User: The target is a recombinase: MRDTVDQFKKRYGAKVMAYEYLITNEDTWMGFVSAMCDLREETDKPLKIKVTASGKRSLSQNAFQHVIYGEISKYLVSKGRNDWTPAYTKENLKNNFLGWEEKEYIDVKTGVKSYRSVLRSTSKLDKGESYLFTTAILEWSESIGCKIRIPEDSEYMKLKRTQTE
The starting minibinder is: MSLSDRLNLLALRAFRKAHENMALFERLIAKAGDTSSPEKKKRYRRLAFRALKRMAFHYKRLNRLIFAVFREMSREAA

Predicted starting complex, target first:
């Protein structure tokens, strides 16, 4: 008779991080293999792996940010602010919530150093920085009456859940 | 017209000027790459560097204005 505790599920659900891998290419496959090797070393109990075919991909933080730019643009245009195109909105949001960095330039003729302010690139943000940027935008957008739905299957929502108990 | 809208008119002008100079910079760098004349190549690079400085000036103006625009939009909505 199988133990009704199903303690394997209960223990793993409560103690071991619930790992969910979406395998779409060689890199994600190798990441899964590596994680399984580590898990085997950490326990002397048998592992149970459940595999399903999935047609959905998690929305990256960068992809969600572009959705946000479009939603804020649409909202402001609906209020008569027609110059707030998605491109203008994106630049202004980055200017206000991400800011500028100094880049060093050296004049090849004189060797004299100079510094130029350039807008920070979102492509160089780490996961945490990207999360904070998105959070600041969502908080501001709500303050002006623009509520933006967060997709449940997004990387942003995954990170948000880890910040709450 | 709200204060945030008035500020945005100034911000939009700075945005347009910054992007005009950015486009000019890119064109001049491309021309410098395509010419074989050392004299024209040097001239194009000097003009490109001037466009880069003007772009930076307008982006600094935009930065100061845009903080005020976002702040005033939030205050006006409250």
């Amino acid at each position: 008779m199988r133990d009704t505790v199903d303690q394997f599920k209960k223990r793993y659900g409560a103690k071991v991080m619930a790992y969910e891998y979406l395998i779409t290419n060689e890199d994600t496959w190798m990441g899964f293999v590596s994680a399984m090797c580590d898990l085997r070393e950490e326990t002397d109990k048998p592992l149970k792996i459940k595999v399903t075919a999935s047609g959905k991909r998690s929305l990256s933080q960068n992809a969600f940010q572009h959705v946000i730019y479009g939603e804020i643009s649409k909202y402001l245009v609906s209020k008569g602010r027609n110059d707030w195109t998605p491109a203008y909105t994106k630049e202004n949001l980055k200017n206000n919530f991400l800011g500028w960095e100094e880049k060093e330039y050296i004049d090849v003729k004189t060797g004299v150093k100079s510094y130029r302010s350039v807008l920070r690139s979102t492509s160089k943000l780490d996961k945490g920085e990207s999360y904070l940027f998105t959070t600041a935008i969502l908080e501001w957008s709500e303050s002006i009456g623009c509520k933006i739905r967060i997709p449940e299957d997004s990387e942003y929502m995954k990170l948000k859940r880890t910040q709450t108990e | 017209m709200s204060l945030s809208d008035r500020l945005n008119l100034l911000a939009l002008r700075a945005f347009r000027k910054a992007h005009e100079n950015m486009a000019l910079f890119e064109r001049l760098i491309a021309k410098a790459g395509d010419t074989s004349s050392p004299e024209k190549k040097k001239r194009y690079r000097r003009l490109a560097f001037r466009a880069l400085k003007r772009m930076a000036f307008h982006y600094k103006r935009l930065n100061r204005l845009i903080f005020a625009v976002f702040r005033e939009m939030s205050r006006e909505a409250a």
Where do they meet?

Reply: The binder's two helices lie against a largely helical site that includes target residues R81, W84, Y88, N92, N95 and W140. All structures and binding effects here are computed predictions, not measurements.

User: Binder L12, in helix 1, rests against target D83 and Y88. Is this binder improved by L12W?

Reply: It appears not; predicted binding is far worse, and the start remains the running best. No reliable bound arrangement emerges, perhaps because tryptophan is too bulky here.

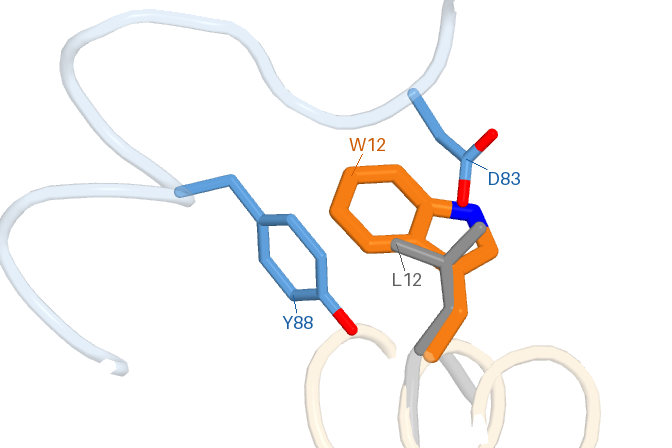
L12W beside target D83 and Y88, with the old side chain gray, the new one orange and target residues blue. In every panel, a dashed line is a polar contact in that particular model; the text follows the consensus of the predictions, so the two can differ.

User: In helix 2, F49 has no stable partner, N63 touches target N95 and W100, and M73 meets target R81, W84 and W140. Does F49W+N63Y+M73W still hold on as well as before?

Reply: No, it is predicted to hold on less well and is dropped. W49 finds no partner, Y63 loses target W100, and W73 adds target L76. The binder shifts, breaking helix 1's hydrogen bonds to target R81 and Y88. Added bulk may be responsible, though no change is isolated.

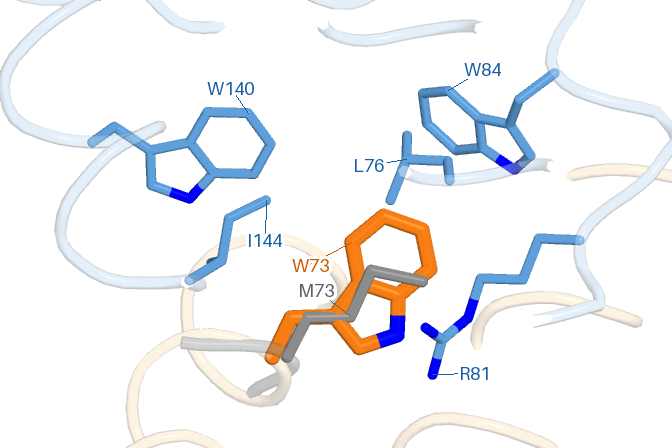
M73W among target L76, R81, W84 and W140.

User: Binder K53 lies near the like-charged target R116, while F70 nestles among target W84, N92, L93, N96, F97 and W140. Does K53E+F70Y tend to improve or spoil binding?

Reply: It spoils predicted binding badly and is discarded, with no convincing complex. Burying a tyrosine hydroxyl may cost more than relieving the repulsion gains, but the effects cannot be separated.

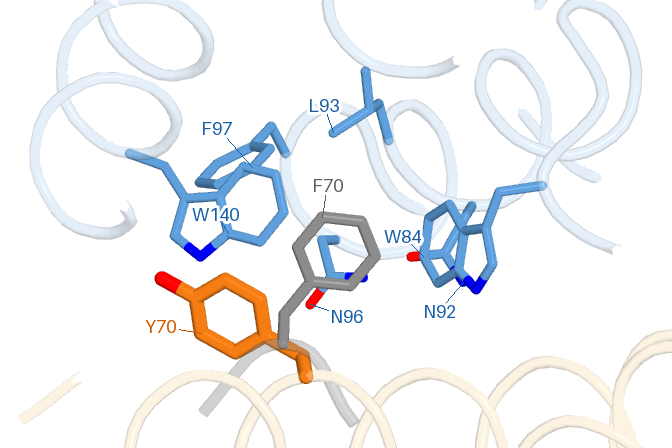
F70Y among target W84, L93, F97 and W140.

User: M22, in helix 1, has no lasting contact, and L62, in helix 2, grazes target N92 and N95. Is the binder improved by M22F+L62Y?

Reply: It appears so in the predictions, and this becomes the running best. The binder shifts, placing F22 against target E26, W29 and M30. Y62 lies against target E91 and N95 and hydrogen-bonds to N92. Tyrosine plausibly suits this polar patch better than leucine, though either change could contribute.

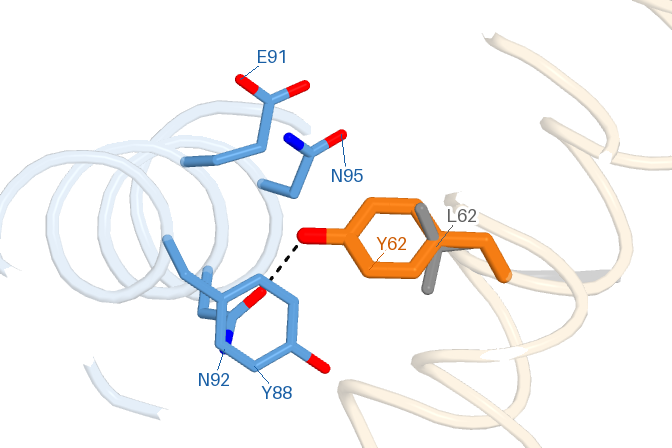
L62Y near target E91, N92 and N95.

User: Binder M73 now touches target L76, R81, W84, W140 and I144. Does the M73E variant hold on as well?

Reply: No, it is expected to hold on far less well, so methionine stays. No dependable placement is found. Despite nearby R81, these surroundings are mostly hydrophobic and probably disfavor a buried charge.

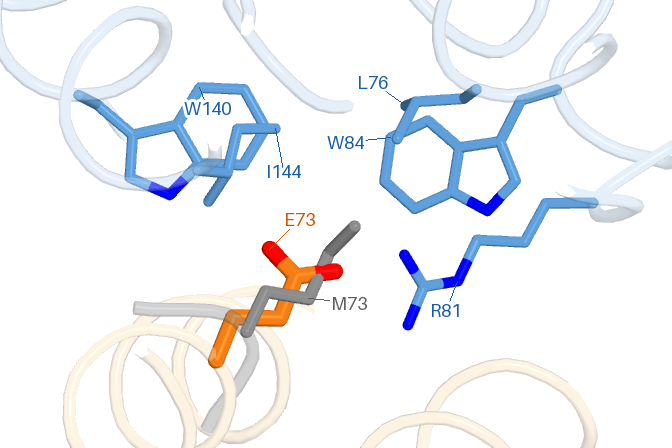
M73E among target L76, R81, W84, W140 and I144.

User: Binder F22 contacts target E26, W29 and M30, and S74, late in helix 2, hydrogen-bonds to target W140 and S143. Does F22M+S74K improve or spoil binding?

Reply: It improves predicted binding, and both changes carry forward. The restored M22 only brushes target W29, K74 leans on target S143, and binder Y62 gains a hydrogen bond to the target's E91 backbone. Phenylalanine at 22 thus seems dispensable, and lysine's long chain may suit the edge of the site.

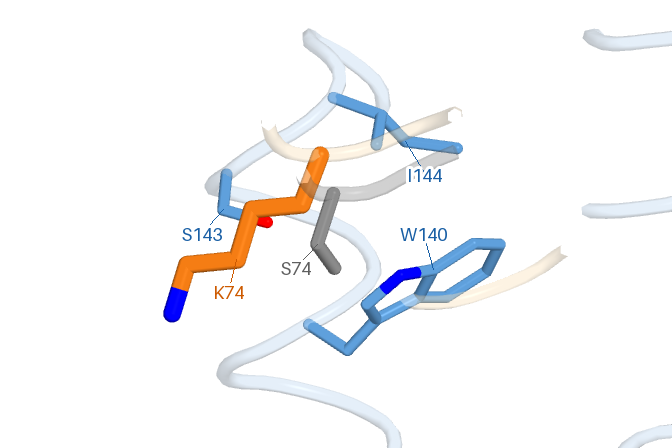
S74K beside target W140, S143 and I144.

User: Binder F70 and M73 both sit against target W84 and W140. Is the binder improved by F70L+M73V?

Reply: It appears not; computed binding worsens sharply, and neither is kept. Both smaller residues lose target W84, while L70 also loses F97 and V73 loses L76 and I144. They probably underfill the pocket, despite being hydrophobic.

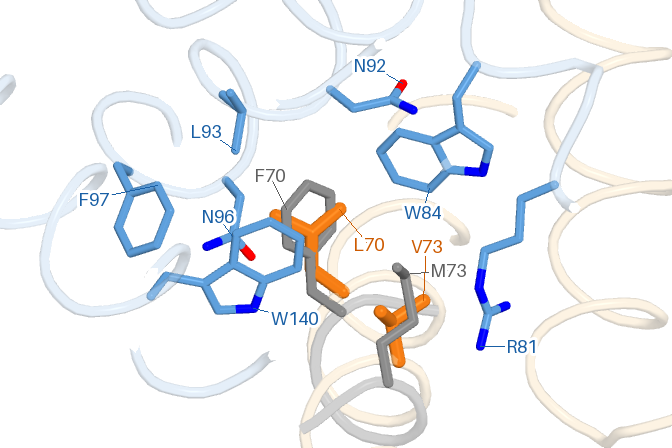
F70L+M73V with target R81, W84, F97 and W140.

User: A11, in helix 1, skims target Y88, and L52, in helix 2, skims target V33. Does A11L+L52Y still hold on as well?

Reply: Yes, about as well by prediction, so the running best is unchanged. The binder shifts, but L11 only grazes target Y88 and N92, and Y52 has no consistent partner. Both seem too peripheral to add much.

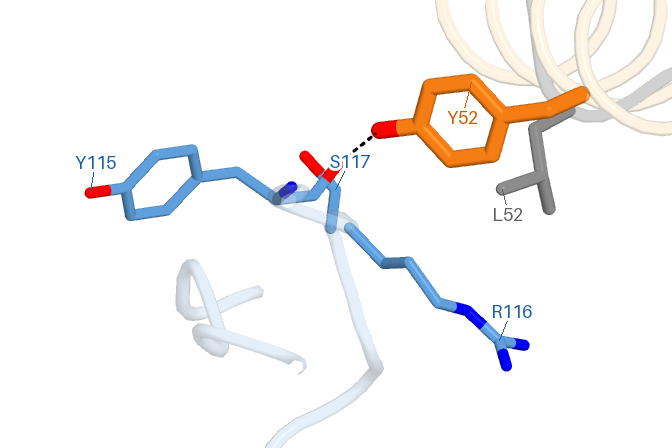
L52Y with target Y115, R116 and S117.

User: In helix 2, I66 touches target N92 and N95, and F67 covers target N96. Could you tell me whether I66H+F67N improves or spoils binding?

Reply: It greatly spoils modelled binding and is set aside. H66 adds target N96, but N67 makes only glancing contact, and binder Y62 and N63 lose hydrogen bonds to the target backbone. These target asparagines may be better served by nonpolar cover than by polar partners.

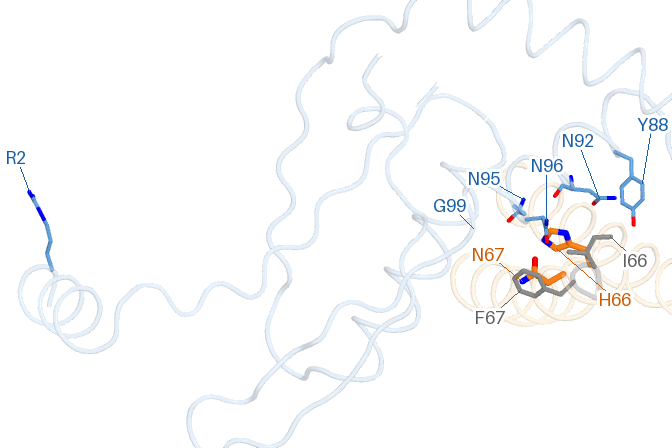
I66H+F67N near target N92, N95 and N96.

User: Binder K53 now brushes target C37 and E41, and K74 rests on target S143. Is the binder improved by K53Y+K74D?

Reply: It appears not; predicted binding is much worse, so both lysines stay. Y53 finds no stable contact. D74 hydrogen-bonds to target W140 and S143, yet binder F70 loses its backbone hydrogen bond to W140 and M73 loses target I144. Aspartate may unsettle the neighboring pocket, though its effect is not isolated.

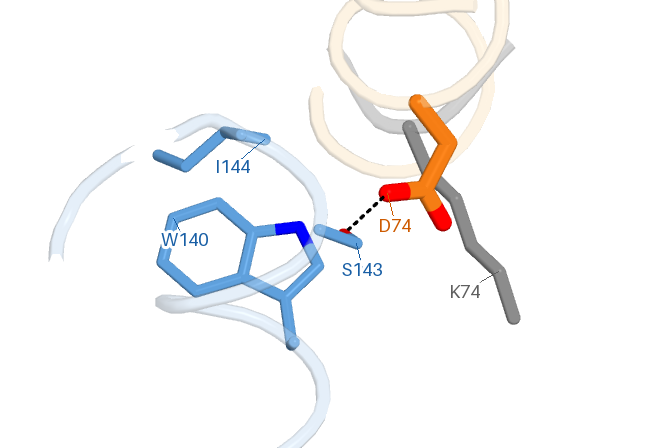
K74D beside target W140, S143 and I144.

User: In helix 2, R45 lacks a regular partner, Y59 touches target M30 and hydrogen-bonds to E91 and N95, and N63 hydrogen-bonds to target N95 and W100. Does R45I+Y59R+N63Q hold on as well?

Reply: Yes, and even better by prediction, making it the running best. I45 meets target V112, R59 lies on target W100 and hydrogen-bonds to the S117 backbone, and Q63 keeps target N95 and W100. The binder shifts, bringing its M22 to target R116 and its I29 to D107 and V112. Together the changes seem to engage the target's strands, with isoleucine suiting valine and arginine suiting an aromatic face.

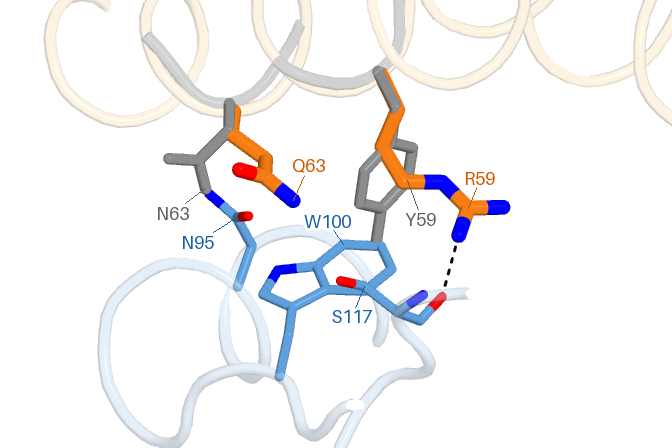
Y59R+N63Q with target N95, W100 and S117.

User: F15, in helix 1, now only just reaches target E91. Does F15R tend to improve or spoil binding?

Reply: It improves computed binding and joins the running best. R15 lies against target Y88 and E91, forming a salt bridge with the latter, and binder Y62 gains a hydrogen bond to E91. Complementary charge is the likely reason.

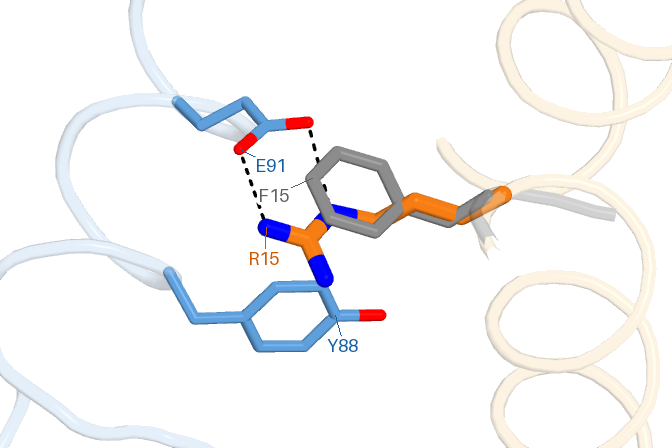
F15R beside target Y88 and E91.

User: S4, early in helix 1, hydrogen-bonds to target R81, and binder F70 occupies the pocket by target W84 and W140. Is the binder improved by S4W+F70W?

Reply: It appears not; predicted binding falls steeply, and both are rejected. No trustworthy complex emerges. Tryptophan may overfill the pocket or disrupt the R81 contact.

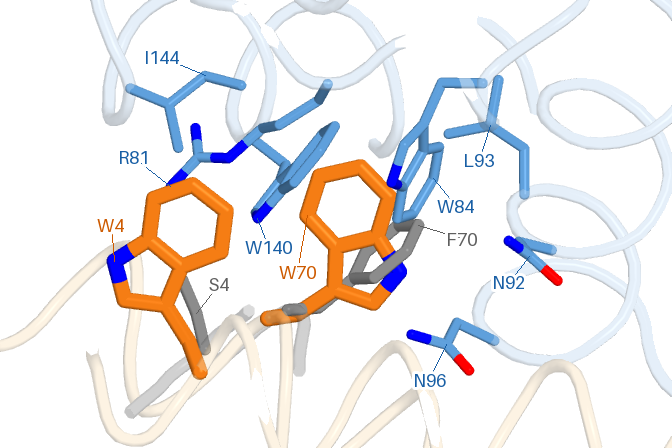
S4W+F70W with target R81, W84, L93 and W140.

User: Binder R15 pairs with target E91, and F70 sits in that same pocket. Does R15S+F70D still hold on as well?

Reply: No, it is predicted to hold on far less well, and the running best stands. Its placement is uncertain, but serine cannot form the salt bridge, and aspartate would presumably bury a charge among aromatic rings.

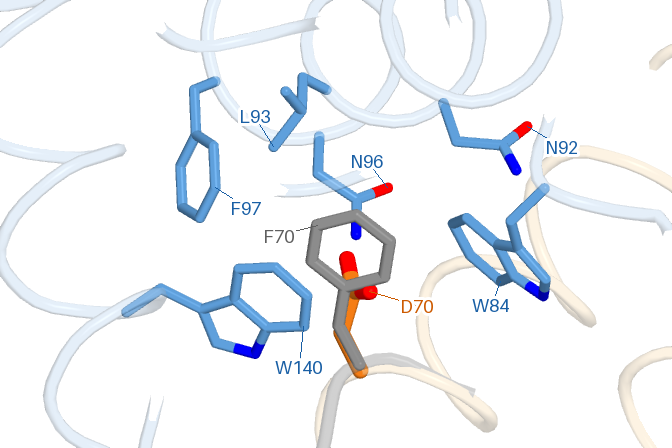
F70D among target W84, L93, F97 and W140.

User: Binder A11 lightly touches target Y88, while Q63 contacts target N95 and W100. Does A11W+Q63S improve or spoil binding?

Reply: It severely spoils predicted binding and is not kept. There are no reliable contacts to explain why, though tryptophan might crowd Y88 and serine might fall short of W100.

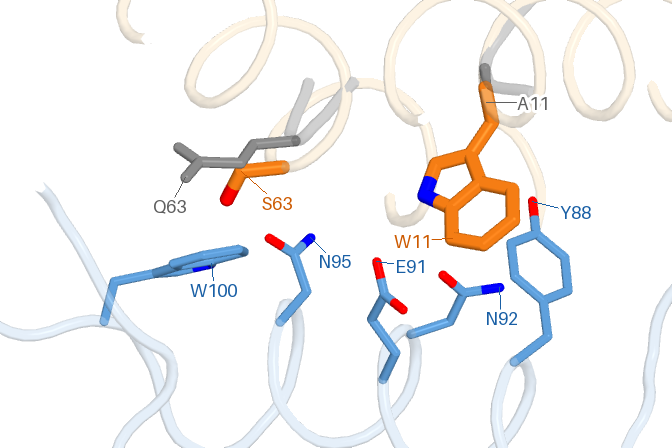
A11W+Q63S with target Y88, N95 and W100.

User: Which variant is best overall?

Reply: The one carrying F15R+R45I+Y59R+L62Y+N63Q+S74K, which is predicted to bind far better than the start.
Its sequence is: MSLSDRLNLLALRARRKAHENMALFERLIAKAGDTSSPEKKKRYIRLAFRALKRMAFHRKRYQRLIFAVFREMKREAA

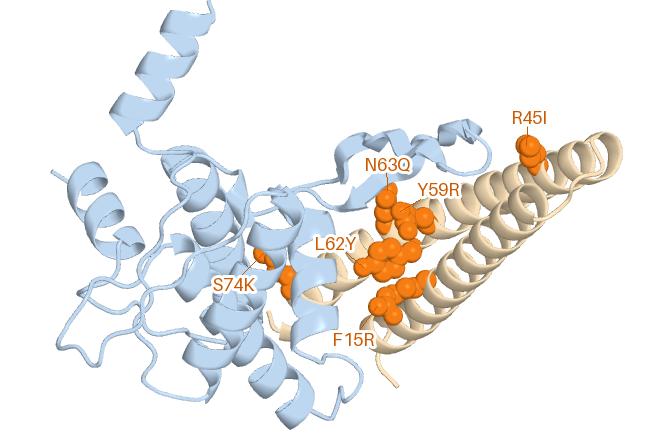
The final complex, with the target pale blue, the binder pale orange and side chains that differ from the start as orange spheres.

User: What does this target want from a binder?

Reply: The predictions favor a closely fitted hydrophobic center, with binder F70 and M73 against target W84 and W140, flanked by nonpolar I66 and F67. Around target E91 they favor a positive residue at binder position 15 and a hydrogen-bonding aromatic at 62. Toward the strands they favor I45, R59 and Q63 as a group, reaching target V112 and W100. The best variant also has lysine at 74, leucine at 12, and polar or acidic partners for target R81 in binder S4, D5 and E76.

They disfavor negative charge at binder position 73 and tryptophan at 12. On the evidence of combined changes, they also disfavor replacing F70, resizing M73, polar residues at 66 and 67, and aspartate at 74.